The site on this target, an NFACT RNA-binding domain-containing protein from a viral metagenome, posed a mixed chemical problem. It combined strands bearing aromatic and aliphatic side chains with polar loops, so a partner had to cover nonpolar surface while satisfying backbone and side-chain hydrogen-bonding groups. The binder was a nanobody (VHH) of 124 residues. All structures and binding effects described here were model predictions, and none was an experimental finding.

Target sequence: MKIEKKHIPSLKQDIDFNIGQNAQDNFDIIDISQPTDIWFHLQGTSSCHVIAIIPENMKLDKKQKKQIITQGALICKQNSKAKSQQNVNIIYSEIQNIEKTTIPGQVIVHQQKTICI

Starting nanobody: QVQLVESGGGLVQTGDSLRLSCAASGRTSGLNIMGWFRQAPGKERELVAAIRLLSGTTYYADFAKGRFTISRDNAKNMLYLRMSSLKPEDTAVYYCAAANIYGEGIDASAFRYWGQGTQVTVSS

Each chain was numbered sequentially, without an antibody numbering scheme. Because the numbers overlap, target residues are always labelled as such, and all others belong to the binder.

The starting design bound through CDR3. N100 hydrogen-bonded to target V109 and Q112. Y102 lay against target W39, H41, I91 and V109, paired its backbone with target V107 and hydrogen-bonded to target Q112. I101 rested on target Q106, which also formed hydrogen bonds with the backbone of G103, E104 and G105. D107 sat on the target T101–I103 loop, hydrogen-bonding to target T102, including its backbone. A110 touched target T101 and I108, and R112 formed a salt bridge with target E99. Each round was built on and compared with the best design so far, termed the working design.

Round 1 modelled G to S at position 30 with I to V at position 106, and the pair appeared to impair binding. Position 30, in CDR1, had no stable target contact in either form, while V106, like I106, only grazed target I103 and Q106. The contacts did not explain the decline, and neither mutation was kept.

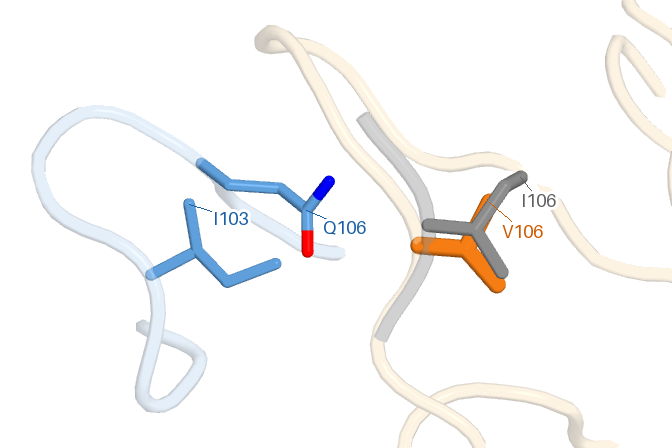
I to V at position 106, with the old side chain in gray, the new one in orange and target I103 and Q106 in blue. Dashes in these pictures mark polar contacts in a single prediction; a bond that most other predictions lack is treated as absent in the text.

Round 2 combined G to N at position 103, D to I at position 107 and R to K at position 112. Of the two designs, the working design was predicted to be by far the better binder, and the variant could not be placed reliably. Isoleucine lacks the carboxylate suited to hydrogen bonding with target T102, and asparagine may have crowded the backbone that met target Q106. Lysine retained the charge facing target E99. The individual effects were not separated.

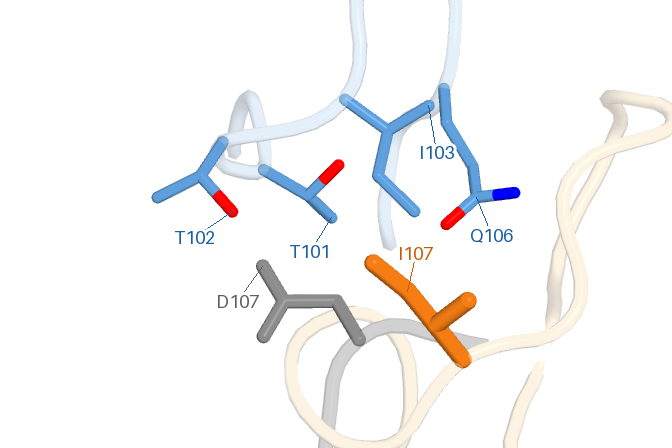
D to I at position 107, with target T101, T102, I103 and Q106.

In round 3, the variant with A to I at position 110 was predicted to be a much worse binder than the working design. No dependable bound arrangement emerged. Since the alanine methyl already touched target T101 and I108, a larger, branched side chain probably had nowhere to go.

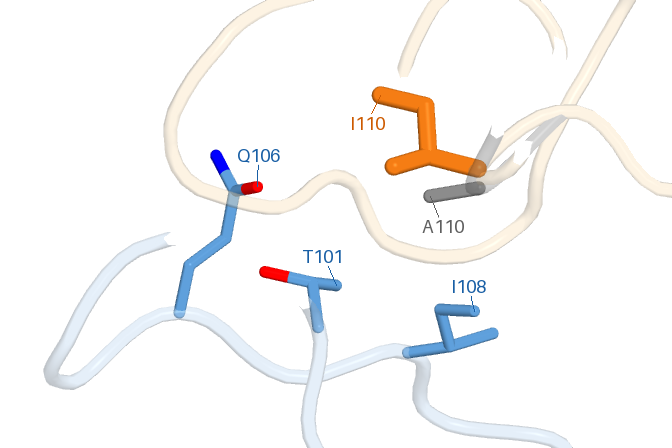
A to I at position 110, laid onto the earlier design's pose, with target T101, Q106 and I108.

After E to D at position 104 in round 4, modelled binding moved neither up nor down appreciably. Both residues hydrogen-bonded to target Q106 through the backbone, an interaction that need not depend on side-chain length. The working design retained glutamate.

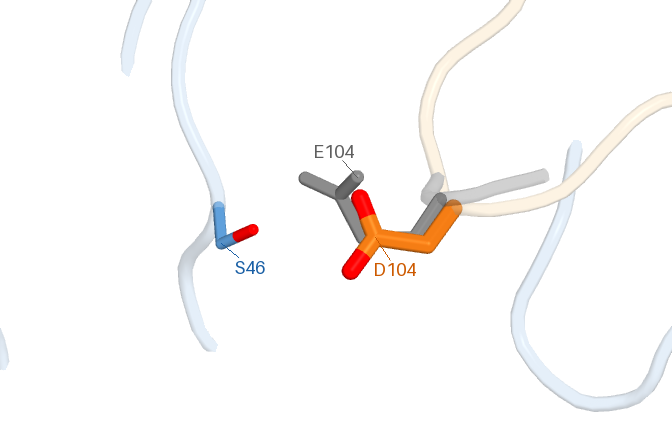
E to D at position 104, with target S46.

The round 5 mutant, A to W at position 110, was expected to bind far less avidly than the working design. Its position on the target was uncertain. An indole offers much more nonpolar surface than a methyl, but the space beside target T101 and I108 apparently could not hold it, consistent with the isoleucine result.

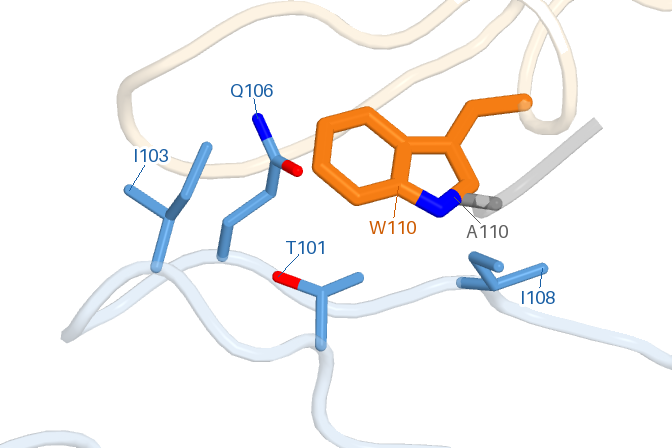
A to W at position 110, with target T101, I103, Q106 and I108.

Edited in round 6 by E to D at position 104, D to E at position 107 and A to D at position 110, the nanobody was predicted to bind far less strongly. It had no well-defined binding mode. The change at 104 had been neutral alone. Glutamate lengthened the side chain facing target T102, and aspartate at 110 brought bulk and charge to a spot beside nonpolar target I108, so either could have contributed.

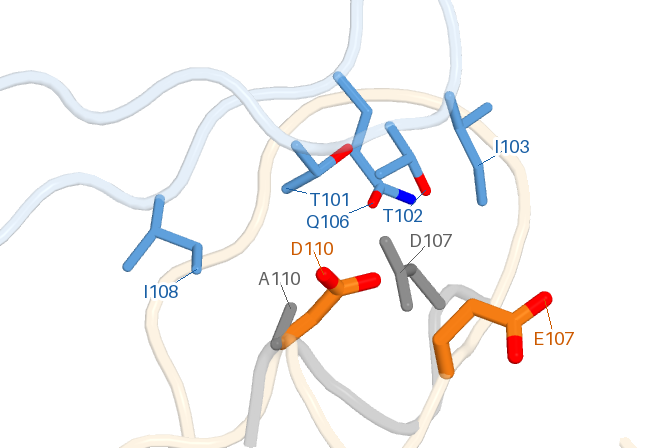
D to E at position 107 and A to D at position 110, with target T101, T102, I103, Q106 and I108.

Round 7 modelled Y to L at position 102, G to D at position 103 and A to Y at position 110, which together appeared to impair binding severely. The complex was not resolved with confidence. Leucine removed the ring lying against target W39 and H41 and the hydroxyl available to target Q112, while the other mutations enlarged small interface residues. Each was a plausible cause.

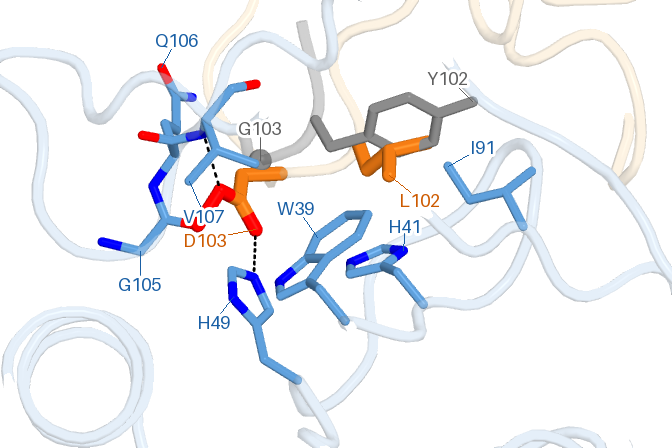
Y to L at position 102 and G to D at position 103, with target W39, H41, H49, I91, G105, Q106 and V107.

Between the working design and the round 8 variant, I to F at position 106, the former was computed to be much the better binder. The variant found no reliable placement, although I106 had only brushed target I103 and Q106. Such light contact did not account for the effect, but the ring may have disturbed the shape of CDR3.

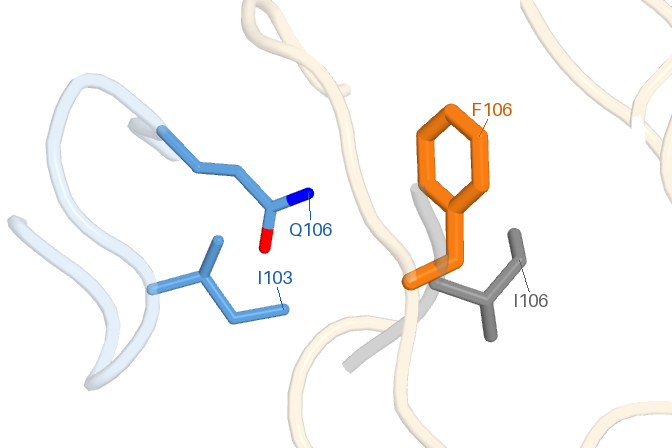
I to F at position 106, with target I103 and Q106.

In round 9, the variant with I to V at position 33, A to V at position 99 and S to R at position 109 was predicted to be a better binder than the working design. V33, in CDR1, remained without stable target contact. The other two positions, previously uninvolved, joined the interface: V99 packed against target I108, and R109 hydrogen-bonded to target T102. I101 also gained contact with target T101 and I108. Fuller cover of that nonpolar side chain and the longer reach of arginine plausibly helped, though no mutation was isolated. All three were carried forward.

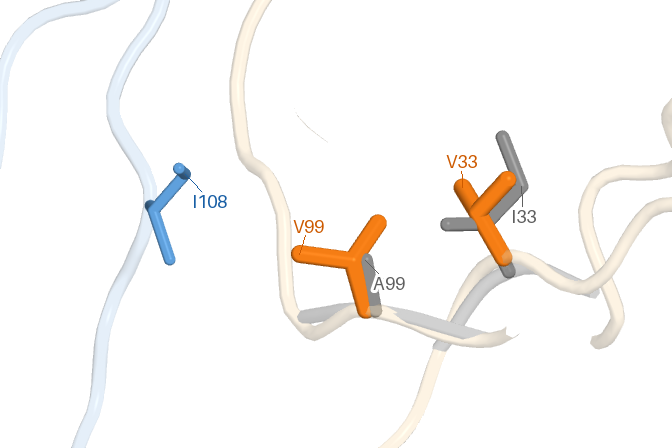
A to V at position 99 and I to V at position 33, with target I108.

After G to D at position 105 and D to M at position 107 in round 10, modelled binding moved sharply downward. No trustworthy pose remained. Methionine could not reproduce the hydrogen bonds of a carboxylate at target T102, and replacing G105 may have strained the backbone that engaged target Q106.

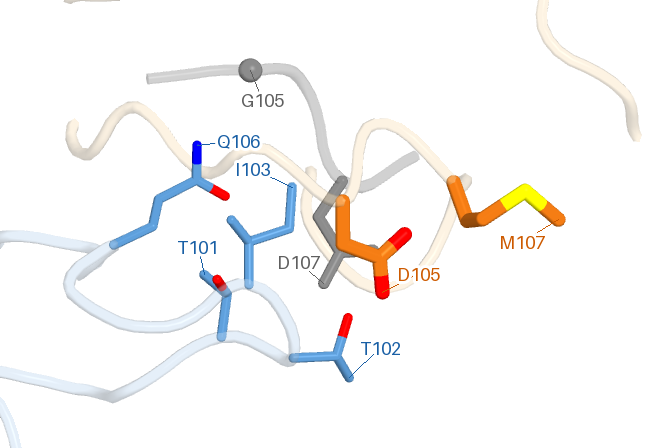
D to M at position 107 and G to D at position 105, laid onto the earlier design's pose, with target T101, T102, I103 and Q106.

The round 11 mutant, with G to P at position 105, I to A at position 106 and R to F at position 109, was expected to bind far less avidly than the working design. Its placement was unreliable. Proline restricts the backbone and lacks an amide hydrogen, a likely liability where the main chain bonded to target Q106. Alanine removed bulk within the loop, and phenylalanine could not replace the arginine hydrogen bond to target T102.

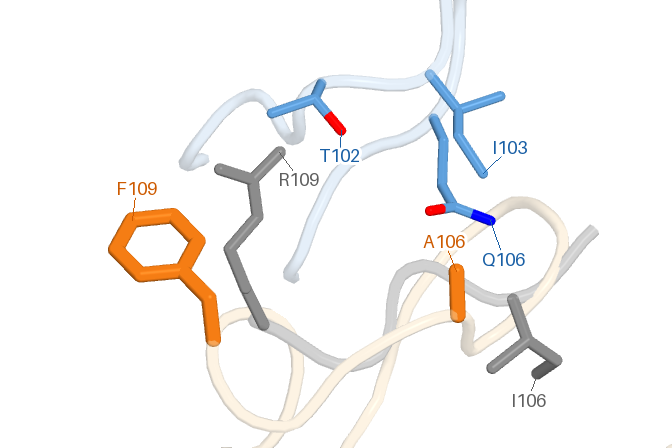
R to F at position 109 and I to A at position 106, laid onto the earlier design's pose, with target T102, I103 and Q106.

Edited in round 12 by E to D at position 104, the nanobody was predicted to bind more strongly. Both residues hydrogen-bonded to target S46 and, through the backbone, to target Q106, so the contacts did not explain the gain. The same mutation had been neutral in round 4, when neither residue bonded to target S46. The shorter, less flexible side chain may have been useful only once that bond was available. D104 entered the working design.

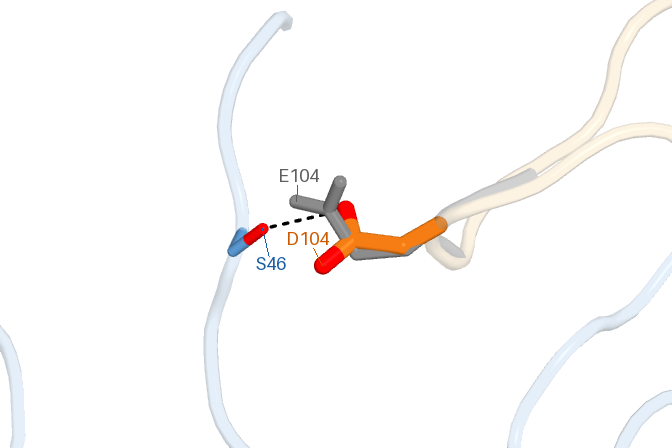
E to D at position 104, with target S46.

Round 13 modelled Y to I at position 102, G to S at position 105 and I to V at position 106, and the set appeared to impair binding greatly. I102 still met target W39, H41 and I91 and paired with the backbone of target V107, but it packed against that valine instead of target V109 and lost the bond to target Q112. S105 kept its backbone bond to target Q106, whereas V106 lost its light contact. Also lost were the contacts of I101 with target T101, G103 with target Q106 and D104 with target S46, suggesting a broader loosening of the loop.

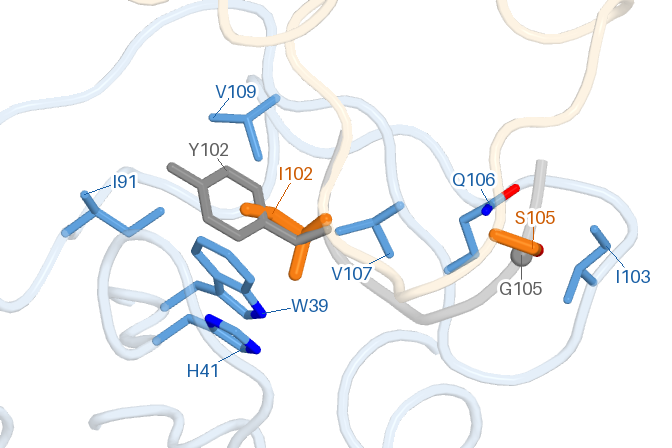
Y to I at position 102 and G to S at position 105, with target W39, H41, I91, I103, Q106, V107 and V109.

Between the working design and the round 14 variant, L to I at position 31 with A to P at position 108, the variant was computed to be the better binder. Neither position contacted the target consistently before or after, and I101 lost contact with target T101 and Q106. The interface therefore offered no explanation. Proline might have stiffened CDR3 in a suitable shape, but its effect was not separated from that of the CDR1 change. Both mutations were retained.

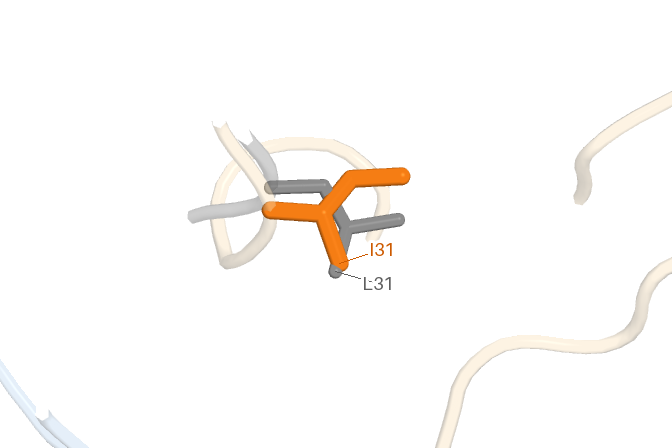
L to I at position 31, with no target residue close enough to be drawn.

In round 15, the variant with Y to M at position 102 and A to Q at position 110 was predicted to be a much worse binder than the working design. No credible complex was obtained. Flexible methionine lacked the flat ring and hydroxyl of tyrosine, and glutamine again enlarged the residue facing target T101 and I108, which might have sufficed by itself.

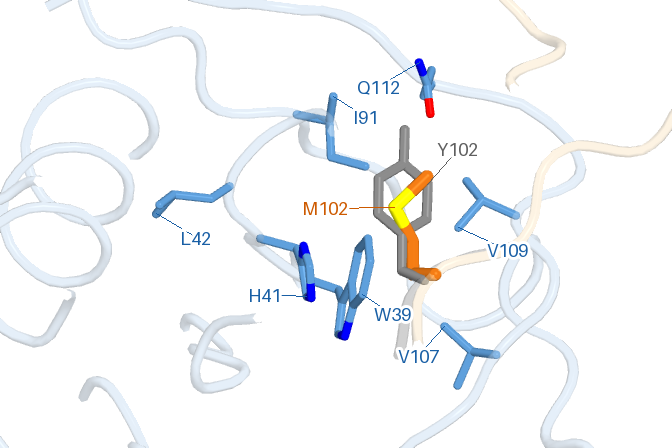
Y to M at position 102, with target W39, H41, L42, I91, V107, V109 and Q112.

After G to N at position 103, D to Y at position 104 and R to H at position 112 in round 16, modelled binding moved steeply downward. The bound orientation became uncertain. Histidine, shorter and mostly neutral, was unlikely to sustain the salt bridge to target E99. Tyrosine replaced the compact partner of target S46, and asparagine added a side chain to the segment bonded to target Q106.

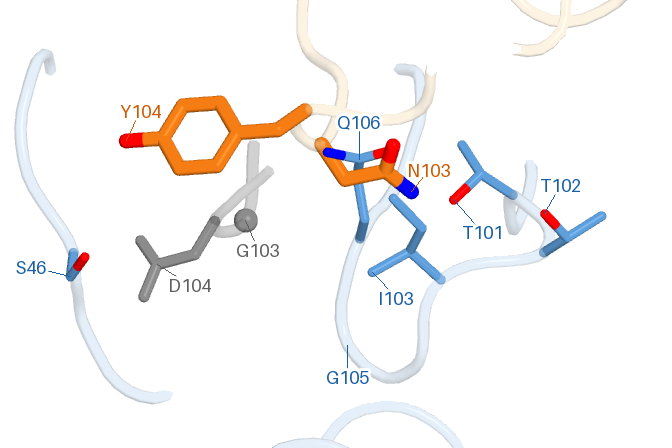
D to Y at position 104 and G to N at position 103, laid onto the earlier design's pose, with target S46, T101, T102, I103, G105 and Q106.

The round 17 mutant, with R to Q at position 109 and R to K at position 112, was expected to bind about as well as the working design. K112 preserved both the salt bridge to target E99 and the packing on target I108, as suited another long, cationic residue. R109 had by then rested against target T102 without a hydrogen bond. Q109 scarcely reached that residue, but D107 gained packing there, perhaps in compensation. The arginines stayed in the working design.

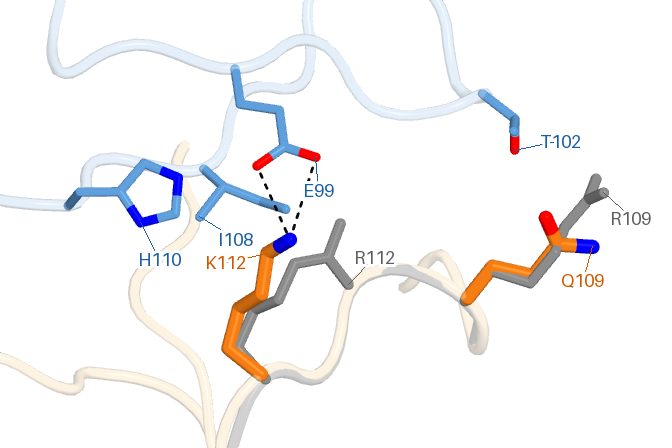
R to K at position 112 and R to Q at position 109, with target E99, T102, I108 and H110.

Edited in round 18 by Y to F at position 102 and D to E at position 107, the nanobody was predicted to bind less strongly. F102 kept the packing and backbone pairing of tyrosine but, lacking the hydroxyl, lost the bond to target Q112. E107 still packed on target T101 and I103 and hydrogen-bonded to target T102, yet lost the bond to that residue's backbone and its own backbone bond to target Q106. I101 regained contact with target Q106. The decline probably reflected the missing hydrogen bonds, although it could not be apportioned between the mutations.

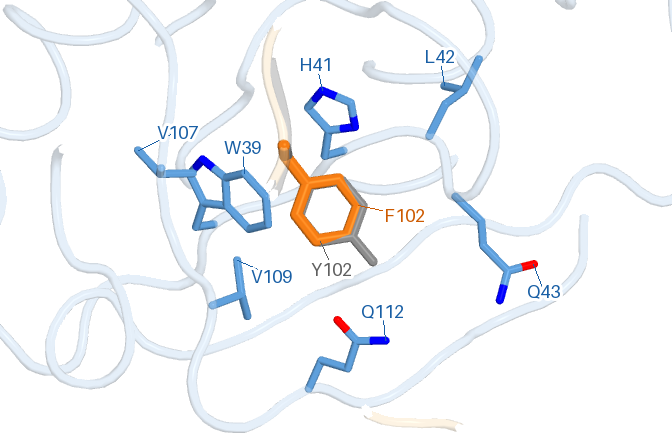
Y to F at position 102, with target W39, H41, L42, Q43, V107, V109 and Q112.

The best design overall was that of round 14, which carried I31, V33, V99, D104, P108 and R109. It was predicted to bind far better than the starting nanobody, with a confidently modelled interface formed by CDR3 and supplemented by L54 of CDR2 against target Q43.

Final nanobody: QVQLVESGGGLVQTGDSLRLSCAASGRTSGINVMGWFRQAPGKERELVAAIRLLSGTTYYADFAKGRFTISRDNAKNMLYLRMSSLKPEDTAVYYCAAVNIYGDGIDPRAFRYWGQGTQVTVSS

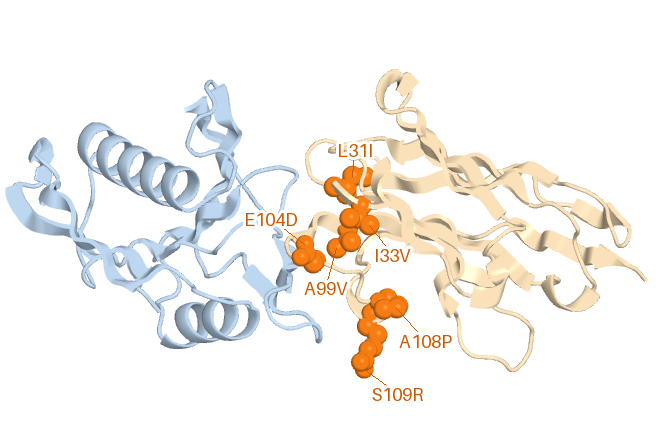
The whole final complex, with the target in pale blue, the binder in pale orange and the side chains that differ from the start as orange spheres.

Taken together, the predictions favored a CDR3 that bonded to the target's backbone through N100 and Y102 and presented its own main chain to target Q106 at positions 103 to 105. Tyrosine suited position 102, with a ring for target W39, H41, I91 and V109 and a hydroxyl for target Q112. Short carboxylates suited position 104, facing target S46, and position 107, facing target T102. Position 112 called for a long cation, arginine or lysine, opposite target E99. Target I108 was covered by V99, I101 and A110, while position 109 accepted arginine or glutamine, and P108 accompanied an improvement without touching the target.

The predictions most clearly disfavored enlarging A110 or placing phenylalanine at position 106, since single mutations there caused large losses. Variants that replaced Y102, G103, G105 or D107 also consistently fared worse, although those changes were tested only alongside others.